Shaping a minibinder against an LppA family lipoprotein

The starting design is a 79-residue helical minibinder that lies across the strands of its target, an LppA family lipoprotein from Saccharopolyspora. All structures and binding effects described here come from computer prediction, not from experiments at the bench.

Target sequence: MDEQETELVRRPSIEEVHLRYSDMDARLKQQLSANFPWMHWERVQDVNRAACADFDAFKNVAESWTLGIWGTEGNMPDADWARAQQIFADVTGEFGFTPPRTIVDRSGNHRVTTADQYGATYNFGSGKRTSFSGETGCHLPQTEQDKQAPPPQ

Starting binder: VNDEAVREARKLIRRLFEEYPDAPGLAEKVIEMVKRYAGSDDPRLRELALIAAHLLYQFAFQQKDDEVDEEAKKLLEAM

This is the structural model for those sequences.
């Protein structure tokens, strides 16, 4: 098993990271709503599963999920964006994401992106509406990961 | 299909939505691409279509583009 294949086996399963990112989503909604009471988060899009071909030995079994979209009606006012993006940075940073990079910074439109060690990406932005969403890096299903582990002693 | 080509296409689509989200005709071209590949026998092209539709919907939601929003939602539901 080469170095790339060993890395994939060592990663948490897709189910494990989905749970971790779901916890991060909850913290994002909670802290953003506490600071911006006009926000009323709704699940705009559900999770979707896809194949992942980043690791050749596992390309038929590895997965990358789109984590859905959490959205709220309303624009984040320009004056409030720095605070909103700092909350996003603080929460995602606690979950191992890098400091966010600004993609769009113009009146009425702001967007940042970040990534973690497994190649997951999260995007937080505000135009006429405000939303955040993410997709995972490449991970094995728990059942495939169990096949790679030594048998229990 | 070439796995490297699909990875590069995914990066390009993400960059377009990140850097040029309001480029003229981007939504229409992405919708066309998703329709072409969502039903493909090749799982890599289906993956690309899924990621493209996800990015399209995210952008449409933020911009409150109801026509693109509804189309992206329909595309995702079909996958």
């Amino acid at each position: 098993m080469d170095e790339q294949e060993t890395e994939l086996v060592r990663r948490p399963s897709i189910e494990e990271v989905h749970l971790r990112y779901s916890d991060m989503d909850a913290r994002l909604k909670q802290q953003l709503s506490a600071n911006f009471p006009w926000m009323h988060w709704e699940r705009v899009q559900d999770v979707n599963r896809a194949a992942c071909a980043d690791f050749d030995a596992f390309k038929n079994v590895a997965e990358s999920w789109t984590l859905g979209i959490w959205g709220t009606e309303g624009n984040m006012p320009d004056a409030d964006w720095a605070r909103a993006q700092q909350i996003f940075a603080d929460v995602t940073g606690e979950f191992g994401f890098t400091p966010p990079r600004t993609i769009v910074d113009r009146s009425g439109n702001h967007r940042v992106t970040t990534a973690d060690q497994y190649g997951a990406t999260y995007n937080f932005g505000s135009g006429k509406r405000t939303s955040f969403s993410g997709e995972t890096g490449c991970h094995l299903p728990q059942t495939e990961q169990d096949k790679q582990a030594p048998p229990p002693q | 299909v070439n796995d490297e080509a699909v990875r590069e296409a995914r990066k390009l689509i993400r960059r377009l939505f990140e850097e040029y989200p309001d480029a003229p005709g981007l939504a229409e071209k992405v919708i066309e691409m998703v329709k072409r590949y969502a039903g493909s026998d090749d799982p890599r092209l289906r993956e690309l279509a899924l990621i493209a539709a996800h990015l399209l919907y995210q952008f449409a939601f933020q911009q409150k583009d109801d026509e693109v929003d509804e189309e992206a939602k329909k595309l995702l539901e079909a996958m």

The binder's third helix makes most of the contacts, running from the target's A50 and A53, past I69 and V44, to R129 and S131. The first helix adds salt bridges to the target's D54, E135, R101 and R106, while the fourth touches its Q45 and R129. Each variant is built from, and compared with, the best design so far, called the reference. Edits always refer to binder residues.

What does F61Y do, late in the third helix?

Prediction: Computed binding goes up. Tyrosine keeps the phenylalanine's contacts with the target's V44, G71, R129 and S131 and adds a hydrogen bond to the backbone of target T72. Its own backbone also bonds to R129. The likely benefit is a hydroxyl that finds a partner while the ring keeps its seat. F61Y is carried forward as the reference.

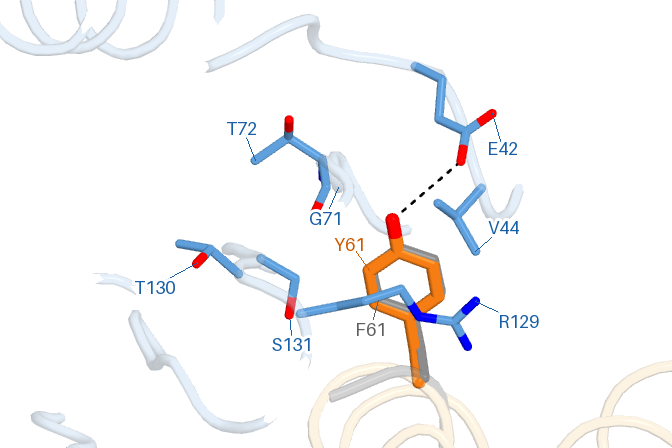
F61Y near the target's V44, G71, T72 and R129, with the old side chain gray, the new one orange and target residues blue. Dashes in these pictures mark polar contacts in a single prediction; a bond that most other predictions lack is treated as absent in the text.

How does R44W fare, near the start of the same helix?

Prediction: Computed binding stays about level. The arginine rests on the target's A53, close to the like charge of target K59. Tryptophan removes that pairing and spreads over the target's A51, C52, A53 and K59. The contacts do not explain why this broader coverage brings no gain, and R44 stays.

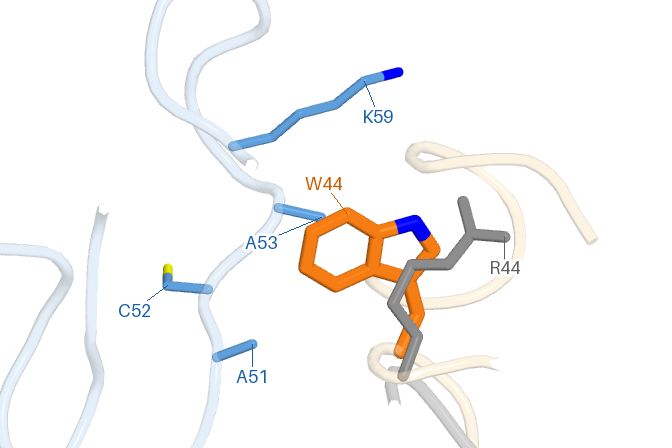
R44W beside the target's A51, C52, A53 and K59.

What about D3E, in the first helix?

Prediction: There is no real change in computed binding. Both acids form a salt bridge with the target's K59 and sit near its negative D56. The extra methylene leaves that mix of attraction and repulsion intact, and the reference keeps D3.

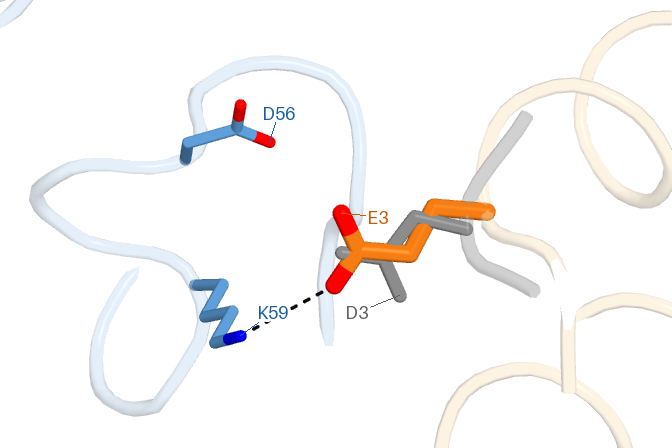
D3E with the target's D56 and K59.

What happens with Y61Q?

Prediction: Computed binding goes down, and the binder shifts on the target. Glutamine hydrogen-bonds to the target's S131 and the backbone of G127 and R129, but gives up the tyrosine's contacts with V44, G71 and T72. Farther away, binder R7 takes over from R10 in pairing with target D54. The new polar contacts apparently cannot replace the ring, so Y61 remains.

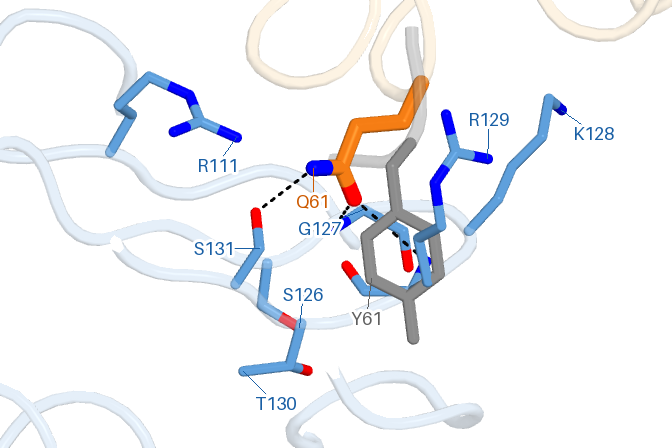
Y61Q near the target's G127, K128, R129 and S131, with the old binder laid onto the new pose.

Does Q58E, in the third helix, make a difference?

Prediction: Computed binding holds roughly steady. The glutamine lies against the target's S133. Glutamate keeps that contact, hydrogen-bonds to S133 and N123, and forms a salt bridge with target R111. The cost of stripping water from a charged group may offset these gains. The edit is not kept.

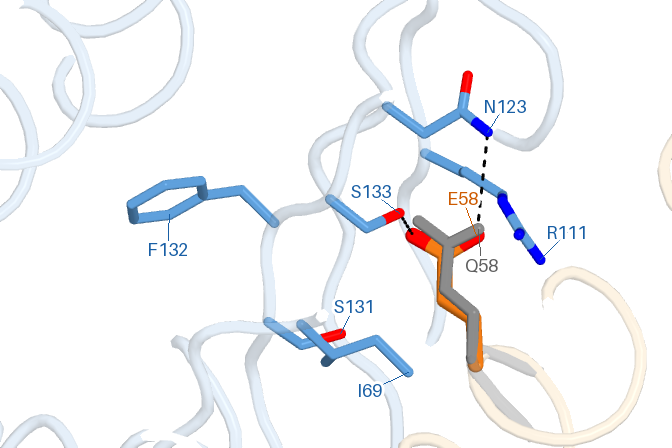
Q58E among the target's R111, N123 and S133.

How does Y61R compare with the reference?

Prediction: Computed binding falls sharply. The variant has no reliable placement on the target, so its contacts cannot be read. A flexible, positive side chain is plausibly a poor substitute for a flat ring between the target's hydrophobic V44 and its positive R129. The tyrosine stays.

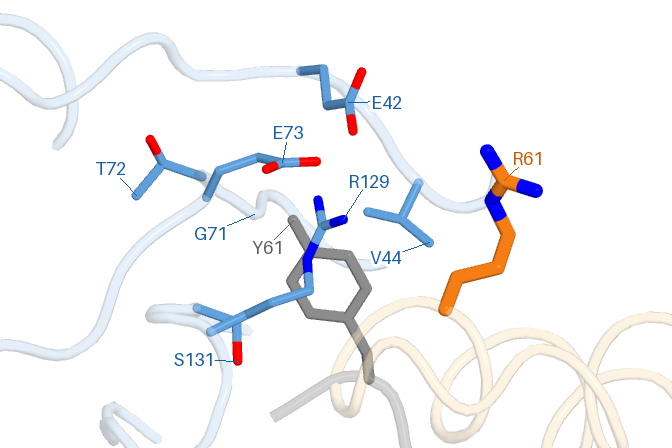
Y61R with the target's V44, G71, T72 and R129.

And Y61H?

Prediction: Computed binding goes down by a wide margin. Histidine still touches the target's V44 and R129, but loses G71, S131 and the hydrogen bond to T72. Contacts gained elsewhere, including binder F59 against target R111, do not make up for it. Being aromatic seems insufficient here, perhaps because this ring is smaller and more polar. The reference is unchanged.

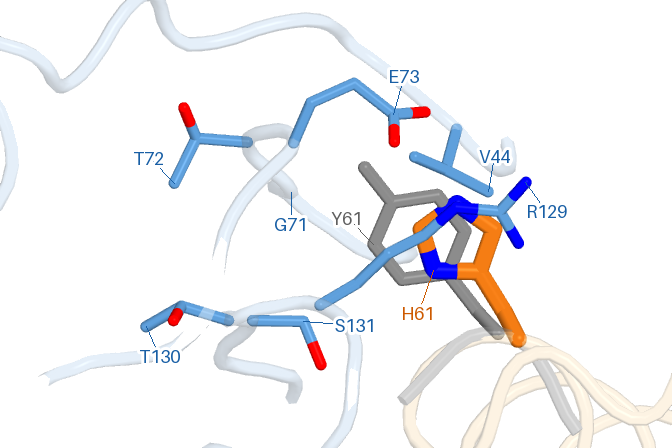
Y61H near the target's V44, G71, R129 and S131.

What is the effect of F59S, also in the third helix?

Prediction: Computed binding hardly moves. The phenylalanine only grazes the target's R111, and serine does the same. A large side chain can probably go at little cost when it contributes so little to the interface. With nothing gained, F59 is retained.

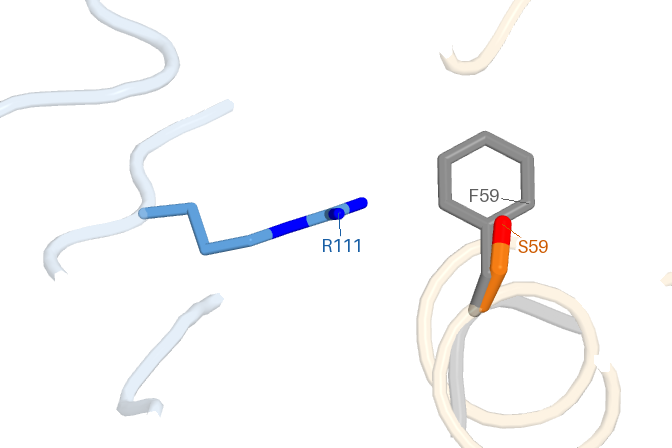
F59S next to the target's R111.

What does F17L do, toward the end of the first helix?

Prediction: Computed binding goes up strongly. The phenylalanine's contact is a hydrogen bond from its backbone to the target's R111. Leucine keeps this and also settles against target I103. Elsewhere, the backbone of binder Y20 bonds to R111 and binder P43 meets target A53, while binder R10 and R14 lose their salt bridges to target D54 and E135.

The smaller, branched side chain may let this end of the helix fit more snugly, with a hydrophobic match that outweighs the lost charge pairs. F17L joins F61Y in the new reference.

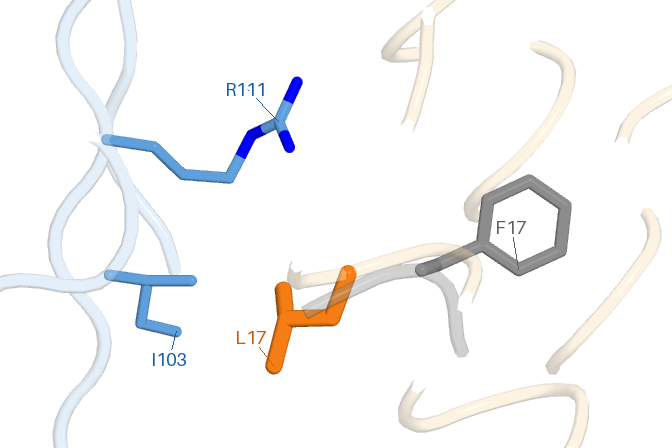
F17L beside the target's I103 and R111.

How does Q58M do on this reference?

Prediction: Computed binding is essentially unchanged. Here the glutamine touches the target's I69 and hydrogen-bonds to S131 and S133. Methionine drops those bonds and lies across I69, N123, F132 and S133. Wider packing and polar bonding seem to be an even trade, and Q58 stays.

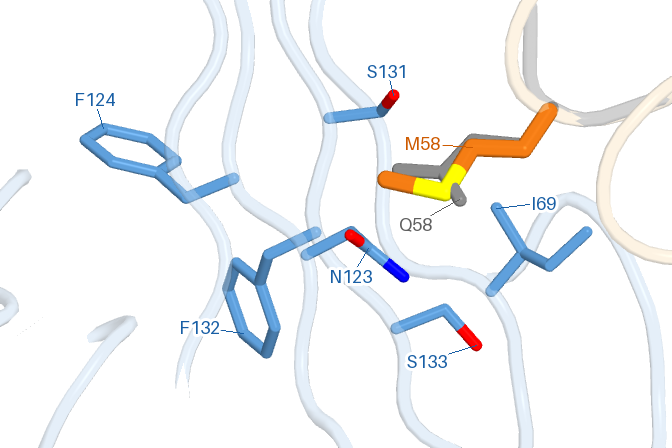
Q58M among the target's I69, N123, F132 and S133.

What follows from H54G, in the middle of the third helix?

Prediction: Computed binding drops. Histidine covers the target's T66, G68, I69 and E135 and hydrogen-bonds to S133, whereas glycine makes only a faint contact with I69. The loss probably reflects the uncovered surface, and glycine's flexibility may also loosen the helix. H54 is kept.

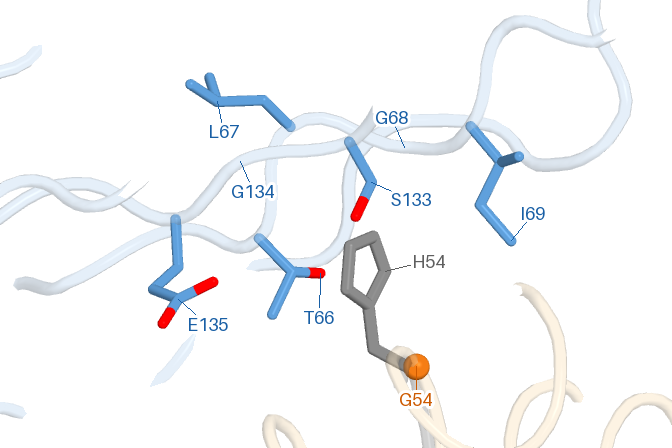
H54G with the target's T66, G68, I69, S133 and E135.

What about K64M, in the loop after the third helix?

Prediction: Computed binding stays where it was. Lysine forms a salt bridge with the target's E73 and leans on K128 and R129, with its charge close to that of R129. Methionine keeps the packing but sheds both the attraction and the repulsion, which may roughly cancel. The edit is set aside.

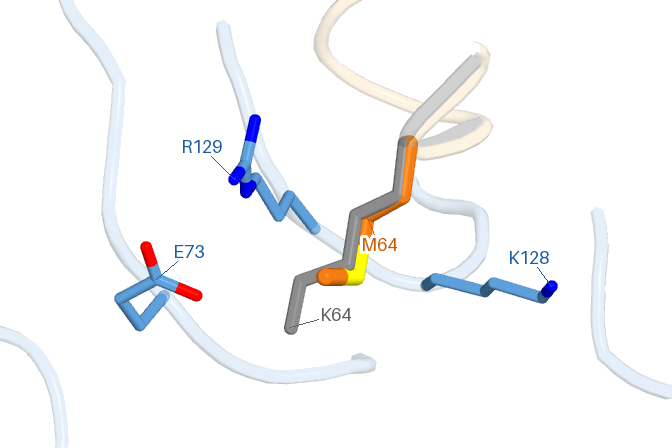
K64M near the target's E73, K128 and R129.

And K64R at the same position?

Prediction: Again, computed binding is about the same. Arginine reproduces the lysine's salt bridge to target E73, its contacts with K128 and R129, and the like-charge pairing. The site appears to accept long side chains with or without a positive charge. K64 remains.

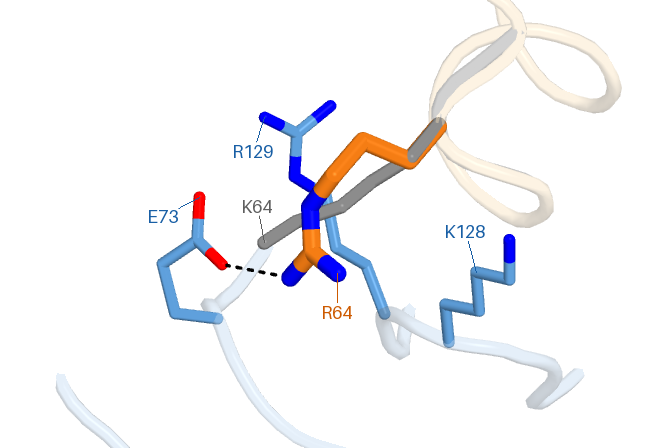
K64R with the target's E73, K128 and R129.

What does Y61Q do now that the binder carries F17L?

Prediction: Computed binding goes down steeply, and the binder finds no dependable position. In this reference, the tyrosine hydrogen-bonds to the target's E42 as well as T72, while its ring touches V44, G71, R129 and S131. The improved first helix does not appear to make that ring dispensable, so Y61 stays.

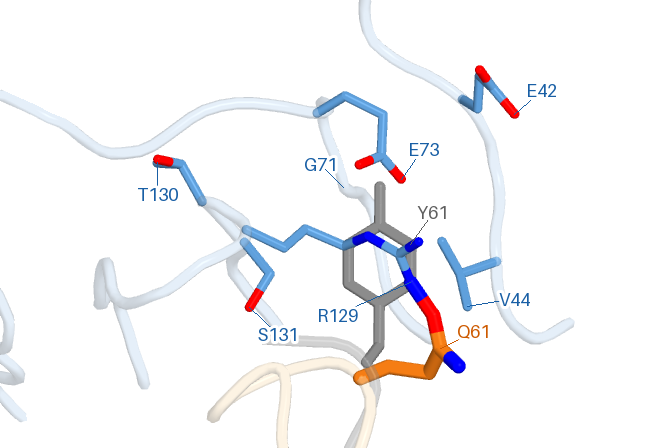
Y61Q in the F17L design, near the target's E42, V44, G71 and R129.

How does Q62E fare, one residue along?

Prediction: Computed binding neither rises nor falls appreciably. Glutamate gains a salt bridge with the target's R111 but loses the glutamine's hydrogen bond to the backbone of G125. Both residues touch G125, bond to S131, and pair backbone to backbone with target K128 and R129. Those shared contacts may matter more than the charge. Q62 is retained.

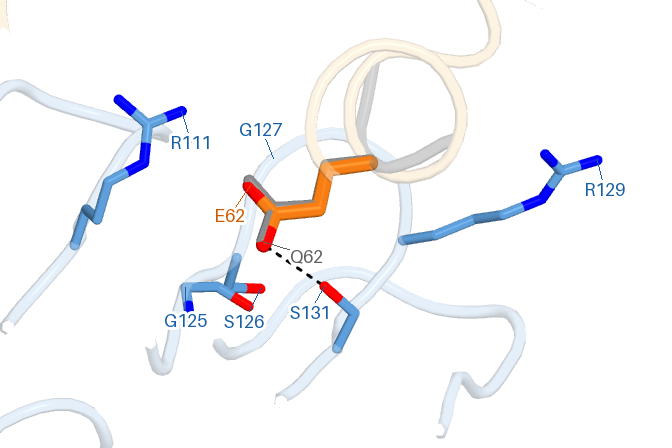
Q62E among the target's R111, G125, R129 and S131.

What happens with L50M, earlier in the third helix?

Prediction: The change in computed binding is negligible. Leucine sits against the target's N48 and T66. Methionine keeps both and reaches R49, A50 and W65 as well. Either hydrophobic side chain seems to cover this patch adequately, and the reference keeps L50.

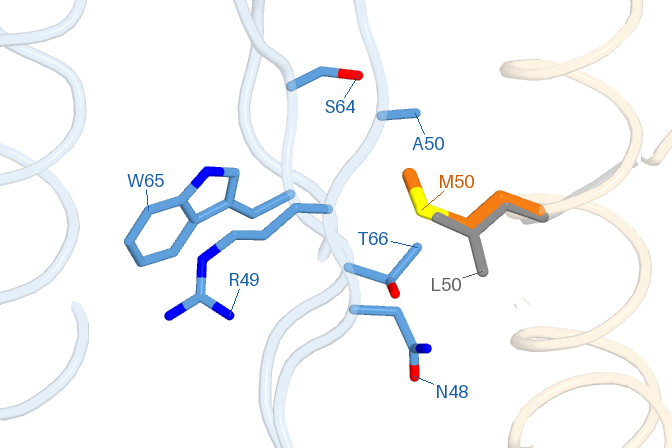
L50M beside the target's N48, R49, A50, W65 and T66.

How does Y61N compare?

Prediction: Down goes computed binding, by a large amount, and the modelled complex is too uncertain to interpret. Asparagine is short and polar, so it probably cannot span the target's V44, G71 and R129 or reach E42 and T72 as tyrosine does. This fits the other replacements here, where every loss of the six-membered ring lowers predicted binding. Y61 is kept.

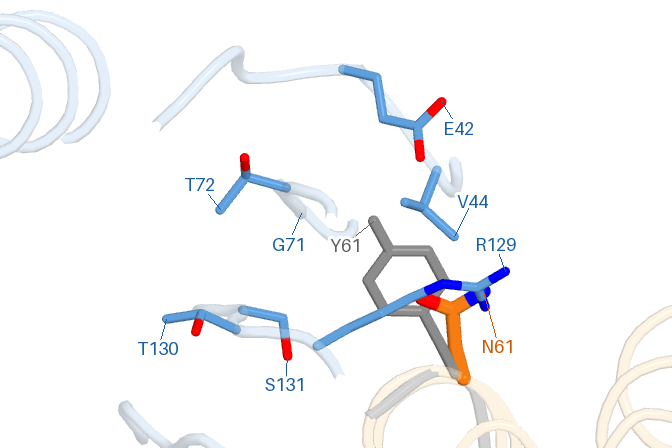
Y61N near the target's E42, V44, T72 and R129, with the variant laid onto the earlier design's pose.

What is the effect of L50P?

Prediction: Computed binding declines. Proline only brushes the target's N48, A50 and T66. Nearby, binder E47 trades its hydrogen bond to target S64 for one to the backbone of A53. Proline offers less reach than leucine or methionine and lacks the amide hydrogen used in helical bonding, so thinner packing and a strained helix may both contribute. The edit is dropped.

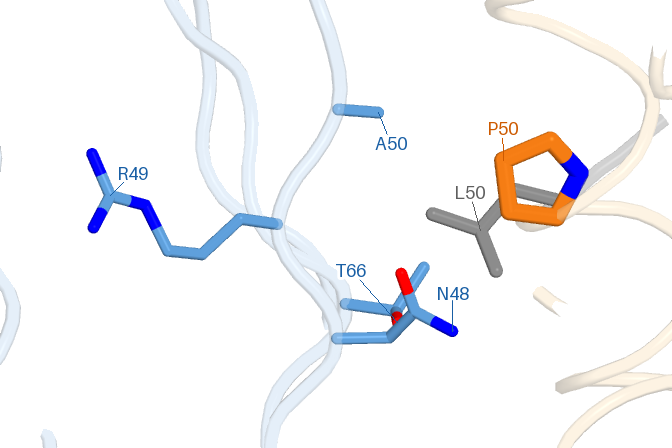
L50P with the target's N48, A50 and T66.

The best design overall is F17L+F61Y. Its computed binding is far above that of the start, and its interface is predicted with confidence.

Final binder: VNDEAVREARKLIRRLLEEYPDAPGLAEKVIEMVKRYAGSDDPRLRELALIAAHLLYQFAYQQKDDEVDEEAKKLLEAM

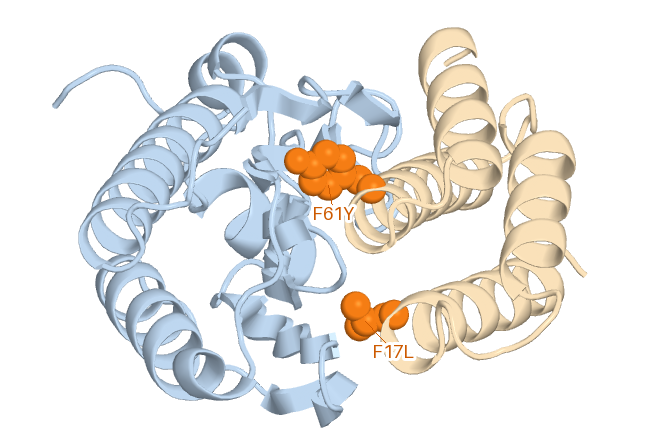
The final complex, with the target pale blue, the binder pale orange and the side chains that differ from the start as orange spheres.

For this target, the predictions favor a helix laid across the strands and anchored by a six-membered aromatic ring at binder position 61. Tyrosine does best, covering the target's V44, G71, R129 and S131 while bonding to E42 and T72. They also favor leucine over phenylalanine at binder position 17, against target I103. Position 54 needs a side chain such as histidine to cover the target's T66, G68 and I69, and position 50 takes leucine or methionine against N48 and T66. Binder Y57 also rests on the target's V44, Q45 and I69, though no variant tests it.

Binder positions 3, 44, 58, 59, 62 and 64 tolerate the replacements tried, and extra salt bridges or wider contact there bring no clear predicted gain. The edits to avoid, by these predictions, are glutamine, asparagine, histidine or arginine at 61, glycine at 54 and proline at 50.